The target is the molybdopterin synthase catalytic subunit from Crustacea.

Target sequence: MAGDEETGGITHIELTFSELSVSEATKIVSSAKCGAISLFVGTTRDVFENKTVVSLEYEAYEVMAQKEMKKLADEVRKQFPVENILIIHRLGNVKVCEASIIVGVSSVHRAEAMAATTFIMDRIKARVPVWKKEVYSDGTKNWKENKECNWRTQ

Starting binder: DEELIEEIFELIEELYELIEEVEENDSEELFQKLKQLFHKFARKFKALYEKIKEDGDDEESEKVFEKIEKIFFKLFRKYKKIEDKYERKYGKRQ

Predicted complex (target, then binder):
Amino acid sequence: MAGDEETGGITHIELTFSELSVSEATKIVSSAKCGAISLFVGTTRDVFENKTVVSLEYEAYEVMAQKEMKKLADEVRKQFPVENILIIHRLGNVKVCEASIIVGVSSVHRAEAMAATTFIMDRIKARVPVWKKEVYSDGTKNWKENKECNWRTQ
Amino acid sequence: DEELIEEIFELIEELYELIEEVEENDSEELFQKLKQLFHKFARKFKALYEKIKEDGDDEESEKVFEKIEKIFFKLFRKYKKIEDKYERKYGKRQ
Repeated sequence: MAGDEETGGITHIELTFSELSVSEATKIVSSAKCGAISLFVGTTRDVFENKTVVSLEYEAYEVMAQKEMKKLADEVRKQFPVENILIIHRLGNVKVCEASIIVGVSSVHRAEAMAATTFIMDRIKARVPVWKKEVYSDGTKNWKENKECNWRTQ
Repeated sequence: DEELIEEIFELIEELYELIEEVEENDSEELFQKLKQLFHKFARKFKALYEKIKEDGDDEESEKVFEKIEKIFFKLFRKYKKIEDKYERKYGKRQ
């Protein structure tokens, strides 16, 4: 303990098909050293004027998604004095109001945690190879029109 | 493997052409076509990754995969910029 120099606290990177838990994320980033935790929770919206989205289907290039999220965390530690960093992204079907991503950062004071969370969120969509498609309330058949099959059965 | 690689390069060519069309024309229909094509490419790219991981470490195959992986990230970044633009324009009615 005495004389140790910390190069950084916990970095938790996870891709999971399981439902995300804000309370578990909070536990992972908590630290007696820190007076602030900043959390971002990305959720599925149901908004399109002529179609209602009921869920998003997430896929990823998983090995590289984990590597890119780790790189983002490393960049955060070079720029911000933070303690713990968590990035969890859900894969598979994520229903309306359910969380697709949680980013958590703890720090001694709030400004650093908030800035670090923003830094991650500003970059994650473009760098981390995760992509999505919409699932609609009319049974998903509108995702793909197949007019040729209908005509051939005449 | 060579059949899959050939399909991937054909998809790459189609993606570059469609991305140019989408960037020059403000069309939700073109964006939806781009989305479908990118997802098809991404799935074939993942299939190639799995085959190369399974079949071992042939140096020539690893070099081909590395080339395709760099292209994947270029196309992914272009796709995400376009997706963001369209979500702002057509999805901001939230």

All structures and binding outcomes here come from computational prediction, not measurement.

Problem: The starting binder is the first template, the running best that each round mutates. Its A42 touches target W131, F65 grazes target Y61, and F76 rests on target V128, P129 and W131. What does A42->S + F65->L + F76->Y do?

Solution: The modelled interface deteriorates sharply, leaving no reliable pose. A hydroxyl at 76 may suit its nonpolar surroundings poorly, though no mutation is isolated.

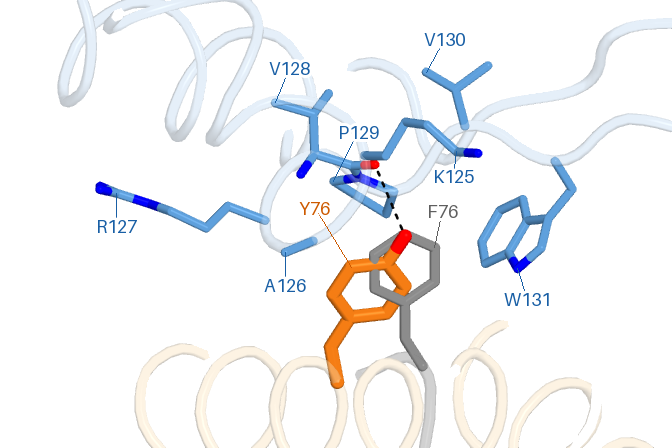
F76->Y near target V128, P129 and W131, with the old side chain gray, the new orange and target residues blue. Here and below, any dashes link polar atoms that lie close in one sampled model; the text goes by what most predictions agree on, which may be fewer bonds.

Problem: Binder F45, like F65, touches target Y61, while F76 covers the V128 patch. How does F45->L + F65->M + F76->R fare?

Solution: It brings a large predicted loss, with no dependable placement. Removing three rings and putting a charge against nonpolar residues could both contribute.

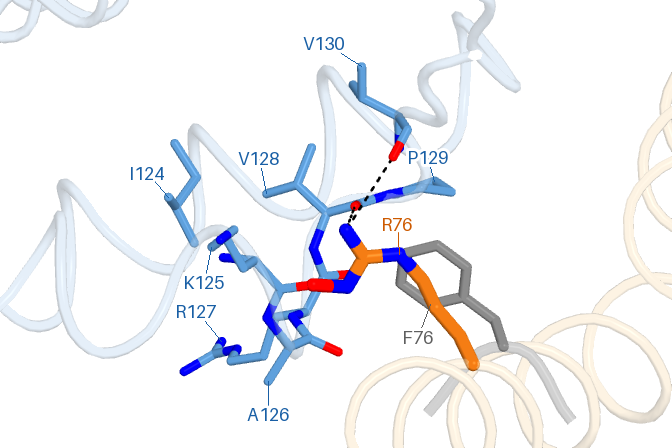
F76->R near target V128 and P129.

Problem: Binder F38 touches target W131, and K46 lies against target A60 and W131, hydrogen bonding to the A60 backbone. What follows from F38->W + K46->L?

Solution: The modelled interface improves, making this the template. W38 stays on W131, although binder H39 leaves it, and L46 trades the hydrogen bond for contact with target Y61. More nonpolar surface against these rings probably helps, but the credit is shared.

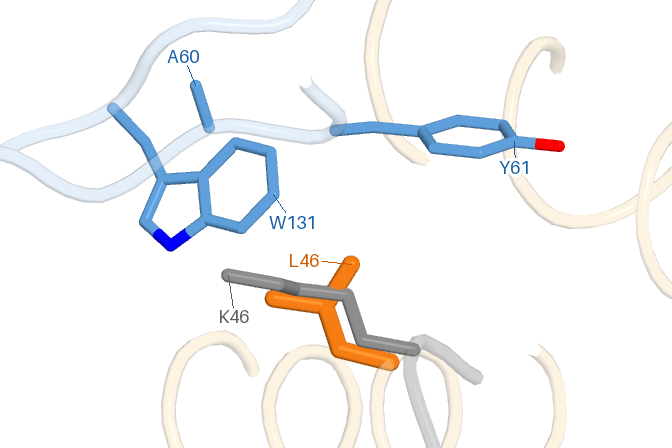
K46->L with target A60, Y61 and W131.

Problem: Binder L46 touches target A60, Y61 and W131, Y49 touches target Y61 and V63, and F76 is still on its patch. What about L46->P + Y49->F + F76->M?

Solution: The variant is far inferior by the score. The binder shifts, P46 and F49 keep only Y61, and M76 exchanges target W131 for R127. Proline may also distort the second helix.

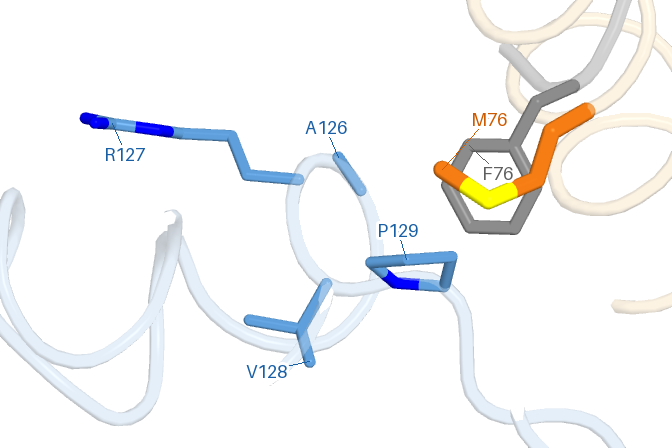
F76->M beside target R127, V128 and P129.

Problem: Binder H39 touches target K132 and K133, hydrogen bonding to the K132 backbone. E69 hydrogen bonds to target Y61, and R93 skims target R45. How does H39->D + E69->N + R93->W compare?

Solution: A large predicted loss results. In a shifted pose, D39 meets target W151 instead, N69 keeps only its hydrogen bond, and W93 finds no lasting partner. Binder E83 also loses its salt bridge to K132, so weaker anchoring on that strand may be responsible.

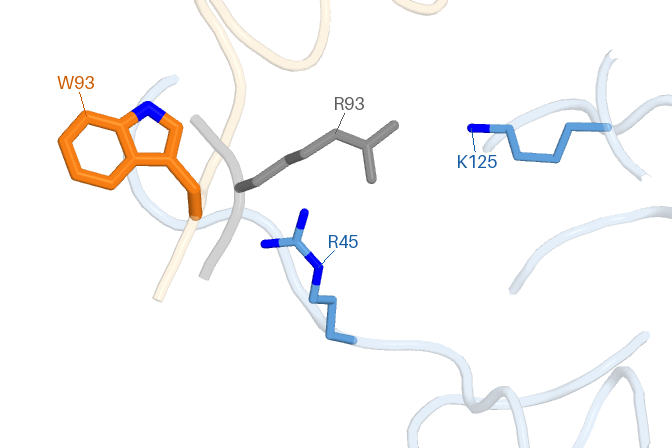
R93->W with target R45 and K125.

Problem: Binder E69 both leans on and hydrogen bonds to target Y61, and Y90 brushes target E49. What comes of E69->H + Y90->W?

Solution: The modelled interface deteriorates. H69 preserves both interactions, but W90 makes no stable contact, the binder moves, and its Y49 leaves target V63. The contacts do not reveal which mutation is responsible.

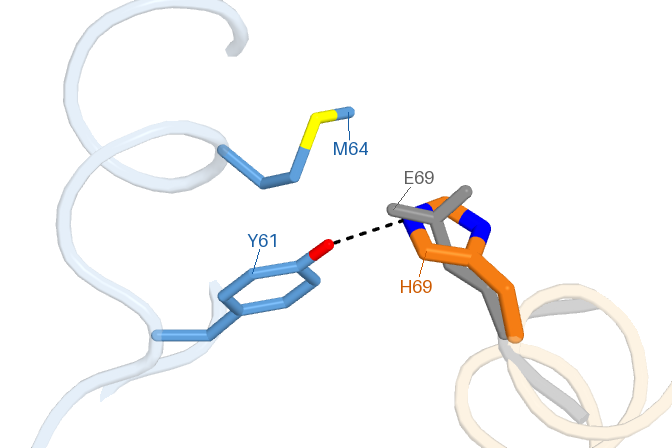
E69->H beside target Y61 and M64.

Problem: Next to E69 on target Y61, binder F73 touches Y61, M64 and P129. What happens with E69->F + F73->M?

Solution: The predicted loss is large, and no convincing pose emerges. Phenylalanine cannot supply the hydrogen bond from position 69, which is one possible cause.

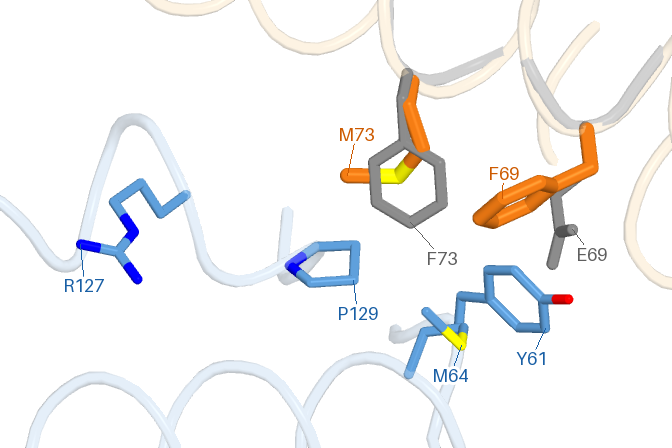
F73->M + E69->F near target Y61, M64 and P129.

Problem: Binder E28 has no regular partner, F65 grazes target Y61, and F76 spans target V128, P129 and W131. How does E28->F + F65->L + F76->L do?

Solution: By the score it is far inferior. The binder sits differently, with F28 and L65 disengaged and L76 missing V128. Every replacement of F76 has accompanied a large predicted loss, suggesting that its ring fits particularly well, though it never changes alone.

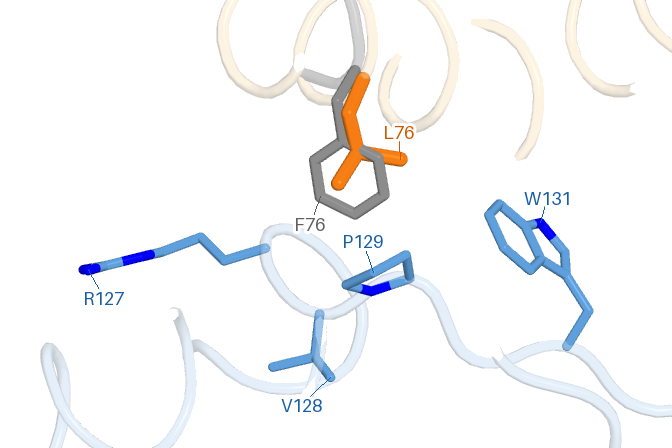
F76->L beside target V128, P129 and W131.

Problem: Binder G91 lies just within reach of target R45, and K92 has no consistent contact. What is the effect of G91->D + K92->E?

Solution: The prediction is essentially unchanged, so the template stays. D91 forms a salt bridge with R45, while E92 remains free. An ion pair at the edge may be too exposed to water to add much.

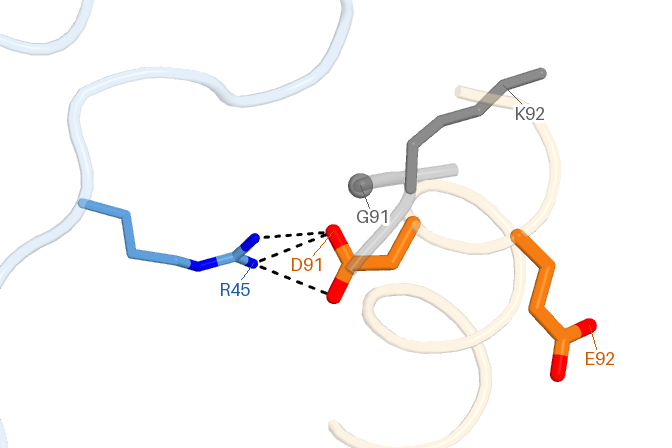
G91->D + K92->E near target R45.

Problem: Binder F72 and F73 both touch target Y61 and P129, reaching W131 and M64 respectively. K80 rests on target K125, near the similarly charged K132. What does F72->L + F73->I + K80->L give?

Solution: A predicted loss. The pose shifts, and although L80 adds target A126, L72 only brushes Y61 and I73 keeps just P129. The shorter, branched pair probably covers this surface less fully.

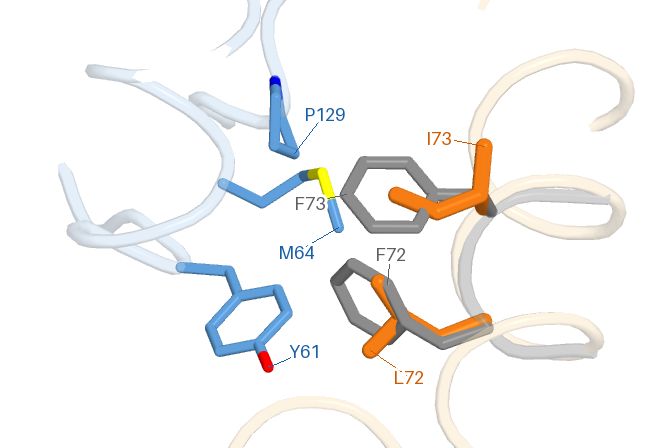
F73->I + F72->L with target Y61, M64 and P129.

Problem: Binder F73 contacts target Y61, M64 and P129, while Y90 and G91 skim target E49 and R45 respectively. How does F73->M + Y90->R + G91->D fare?

Solution: It yields a predicted gain and becomes the template. M73 keeps M64 and P129, R90 grazes target V47, and D91 pairs with R45. Binder E69 gains M64 as L46 leaves target A60. Flexible methionine may let the helix settle better, but no mutation is isolated. Its acceptance here casts suspicion on E69->F in round 7.

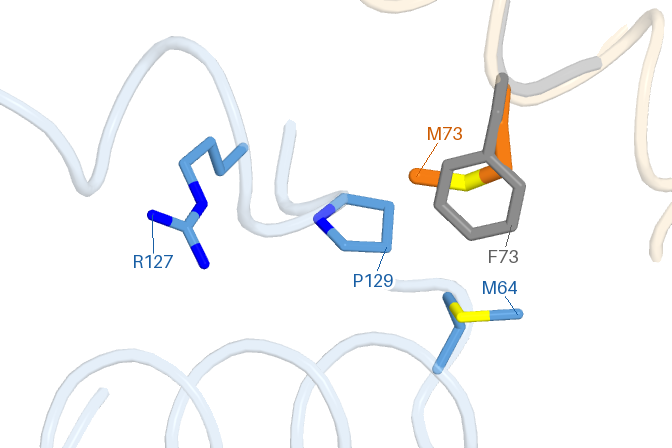
F73->M beside target M64, R127 and P129.

Problem: Binder K35 and E83 form salt bridges with target E134 and K132 respectively. What follows from K35->N + E83->Q?

Solution: The score holds level, and the template stays. Both bridges vanish, but binder D84 pairs with target K125, and binder K80 is no longer near K132, which may compensate.

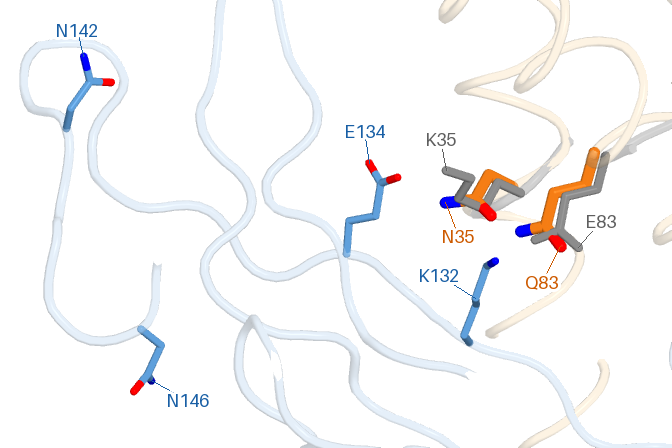
K35->N + E83->Q near target K132 and E134.

Problem: Binder E29 has no lasting contact, and A42 sits against target W131. What about E29->F + A42->S?

Solution: There is no clear predicted change, and neither mutation is kept. F29 stays unengaged, while S42 still touches W131 and adds a hydrogen bond to it. Serine is apparently small enough, making it an unlikely culprit in round 1.

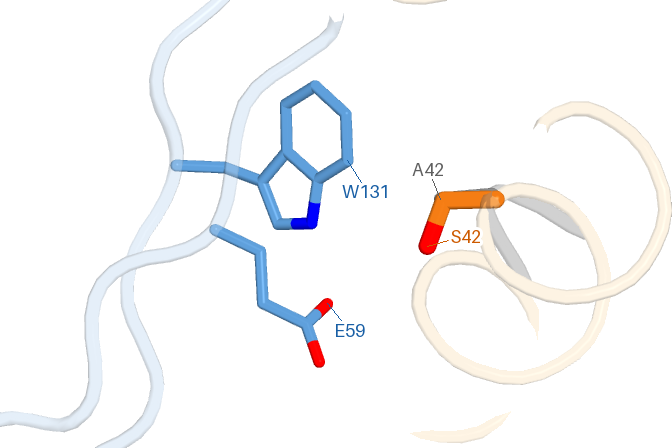
A42->S with target E59 and W131.

Problem: In this template, binder Q36 has no stable partner, and Y49 touches target Y61 and V63. How does Q36->E + Y49->H compare?

Solution: The two are comparable by the score, so the template stands. E36 is free, and H49 keeps only Y61. New bonds from binder R90 to target E49 and from binder Q94 to the target F48 backbone may offset losing V63.

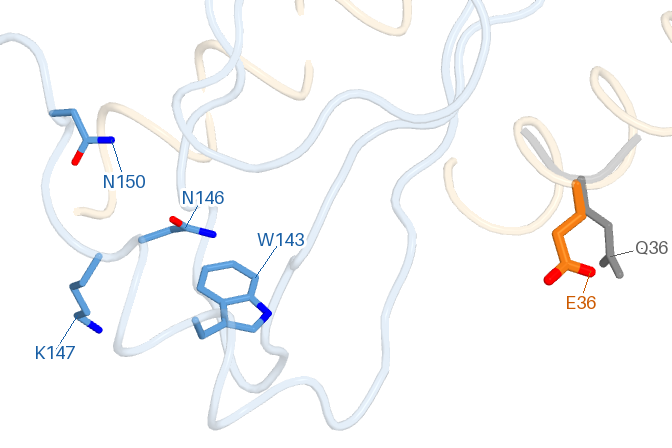
Q36->E near target W143, N146 and K147.

Problem: Binder F65, E69 and F72 all meet target Y61, with E69 also touching M64 and F72 touching W131. What does F65->R + E69->M + F72->L do?

Solution: The modelled interface deteriorates severely, with no trustworthy pose. Removing two rings and a hydrogen bond around Y61 together is a plausible cause.

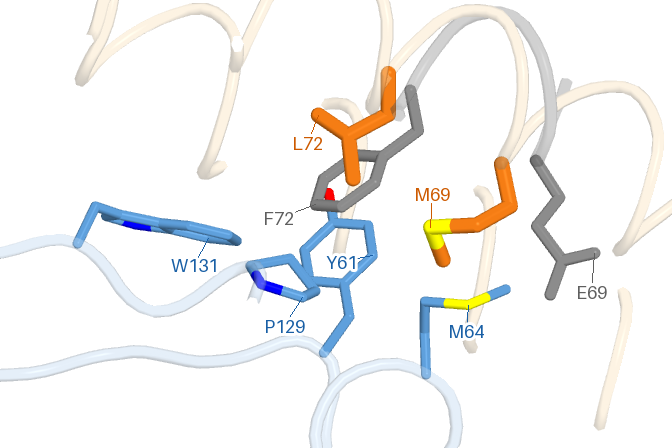
E69->M + F72->L near target Y61, M64 and W131.

Problem: Binder H39 hydrogen bonds to the target K132 backbone and touches K133, while I52 has no regular contact. What comes of H39->L + I52->V?

Solution: The modelled interface is about as good, and the template is retained. L39 keeps K133 without the hydrogen bond, and V52 stays uninvolved. That bond seems dispensable, so its loss alone is unlikely to explain round 5.

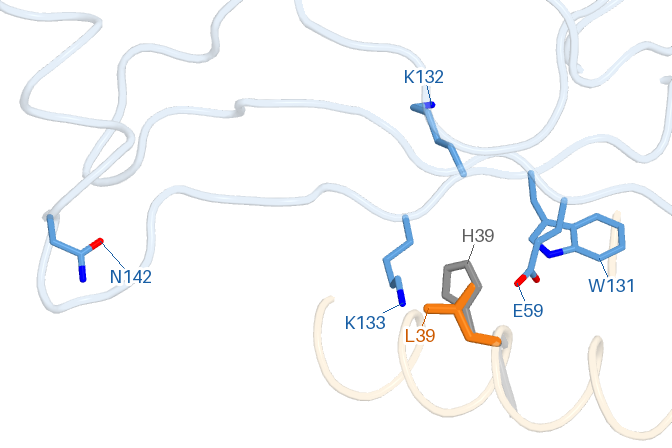
H39->L beside target K132 and K133.

Problem: Binder K40 has no consistent partner, and A42 rests on target W131. What happens with K40->D + A42->V?

Solution: The predicted loss is large. D40 remains free and V42 touches target W131 and W151, but binder W38 and L46 lose W131, and H39 loses its hydrogen bond. Branched valine probably pushes its neighbours off the ring, although aspartate could also weaken the helix.

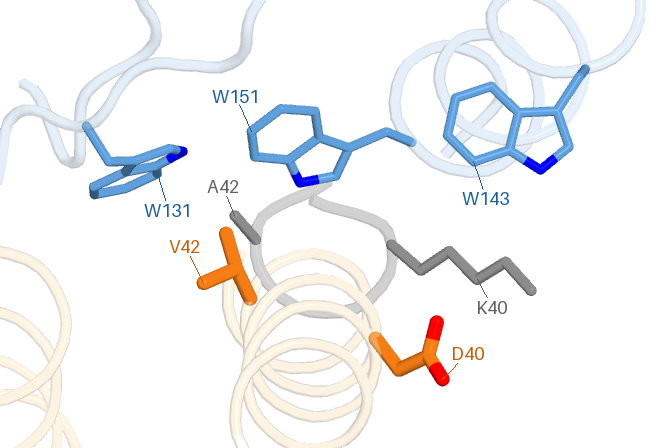
A42->V + K40->D near target W131, W143 and W151.

The best design comes from round 11 and carries F38->W + K46->L + F73->M + Y90->R + G91->D. It is far superior to the start by the score, with a confidently predicted interface.

Final binder: DEELIEEIFELIEELYELIEEVEENDSEELFQKLKQLWHKFARKFLALYEKIKEDGDDEESEKVFEKIEKIFMKLFRKYKKIEDKYERKRDKRQ

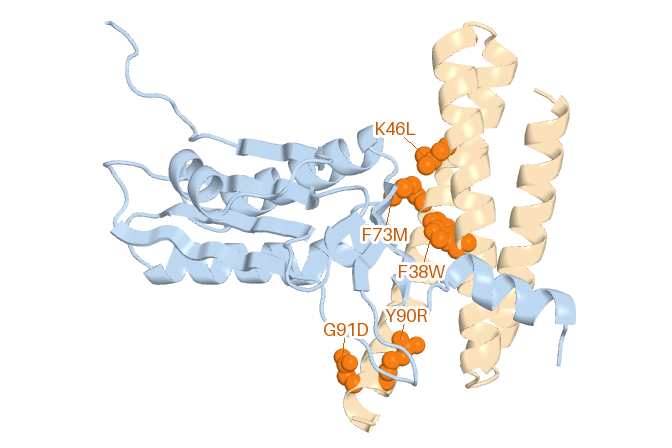
The final complex, with the target pale blue, the binder pale orange and side chains that differ from the start as orange spheres.

The predictions favor nonpolar cover of target Y61 and W131, together with nearby M64, V128 and P129, by the binder's second and third helices. On the binder, that means tryptophan at 38, leucine at 46, methionine at 73, phenylalanine at 45, 72 and 76, and a ring such as tyrosine at 49. Position 42 suits small alanine or serine, and glutamate at 69 fares best as the hydrogen bonding partner of target Y61.

The edges appear more forgiving: binder position 39 accepts leucine, and the salt bridges from 35, 83 and 91 can come or go with little predicted effect. Although these mutations were only tried in groups, the predictions argue against replacing F76 or F72, removing polarity at 69, adding bulk at 42 or putting proline at 46.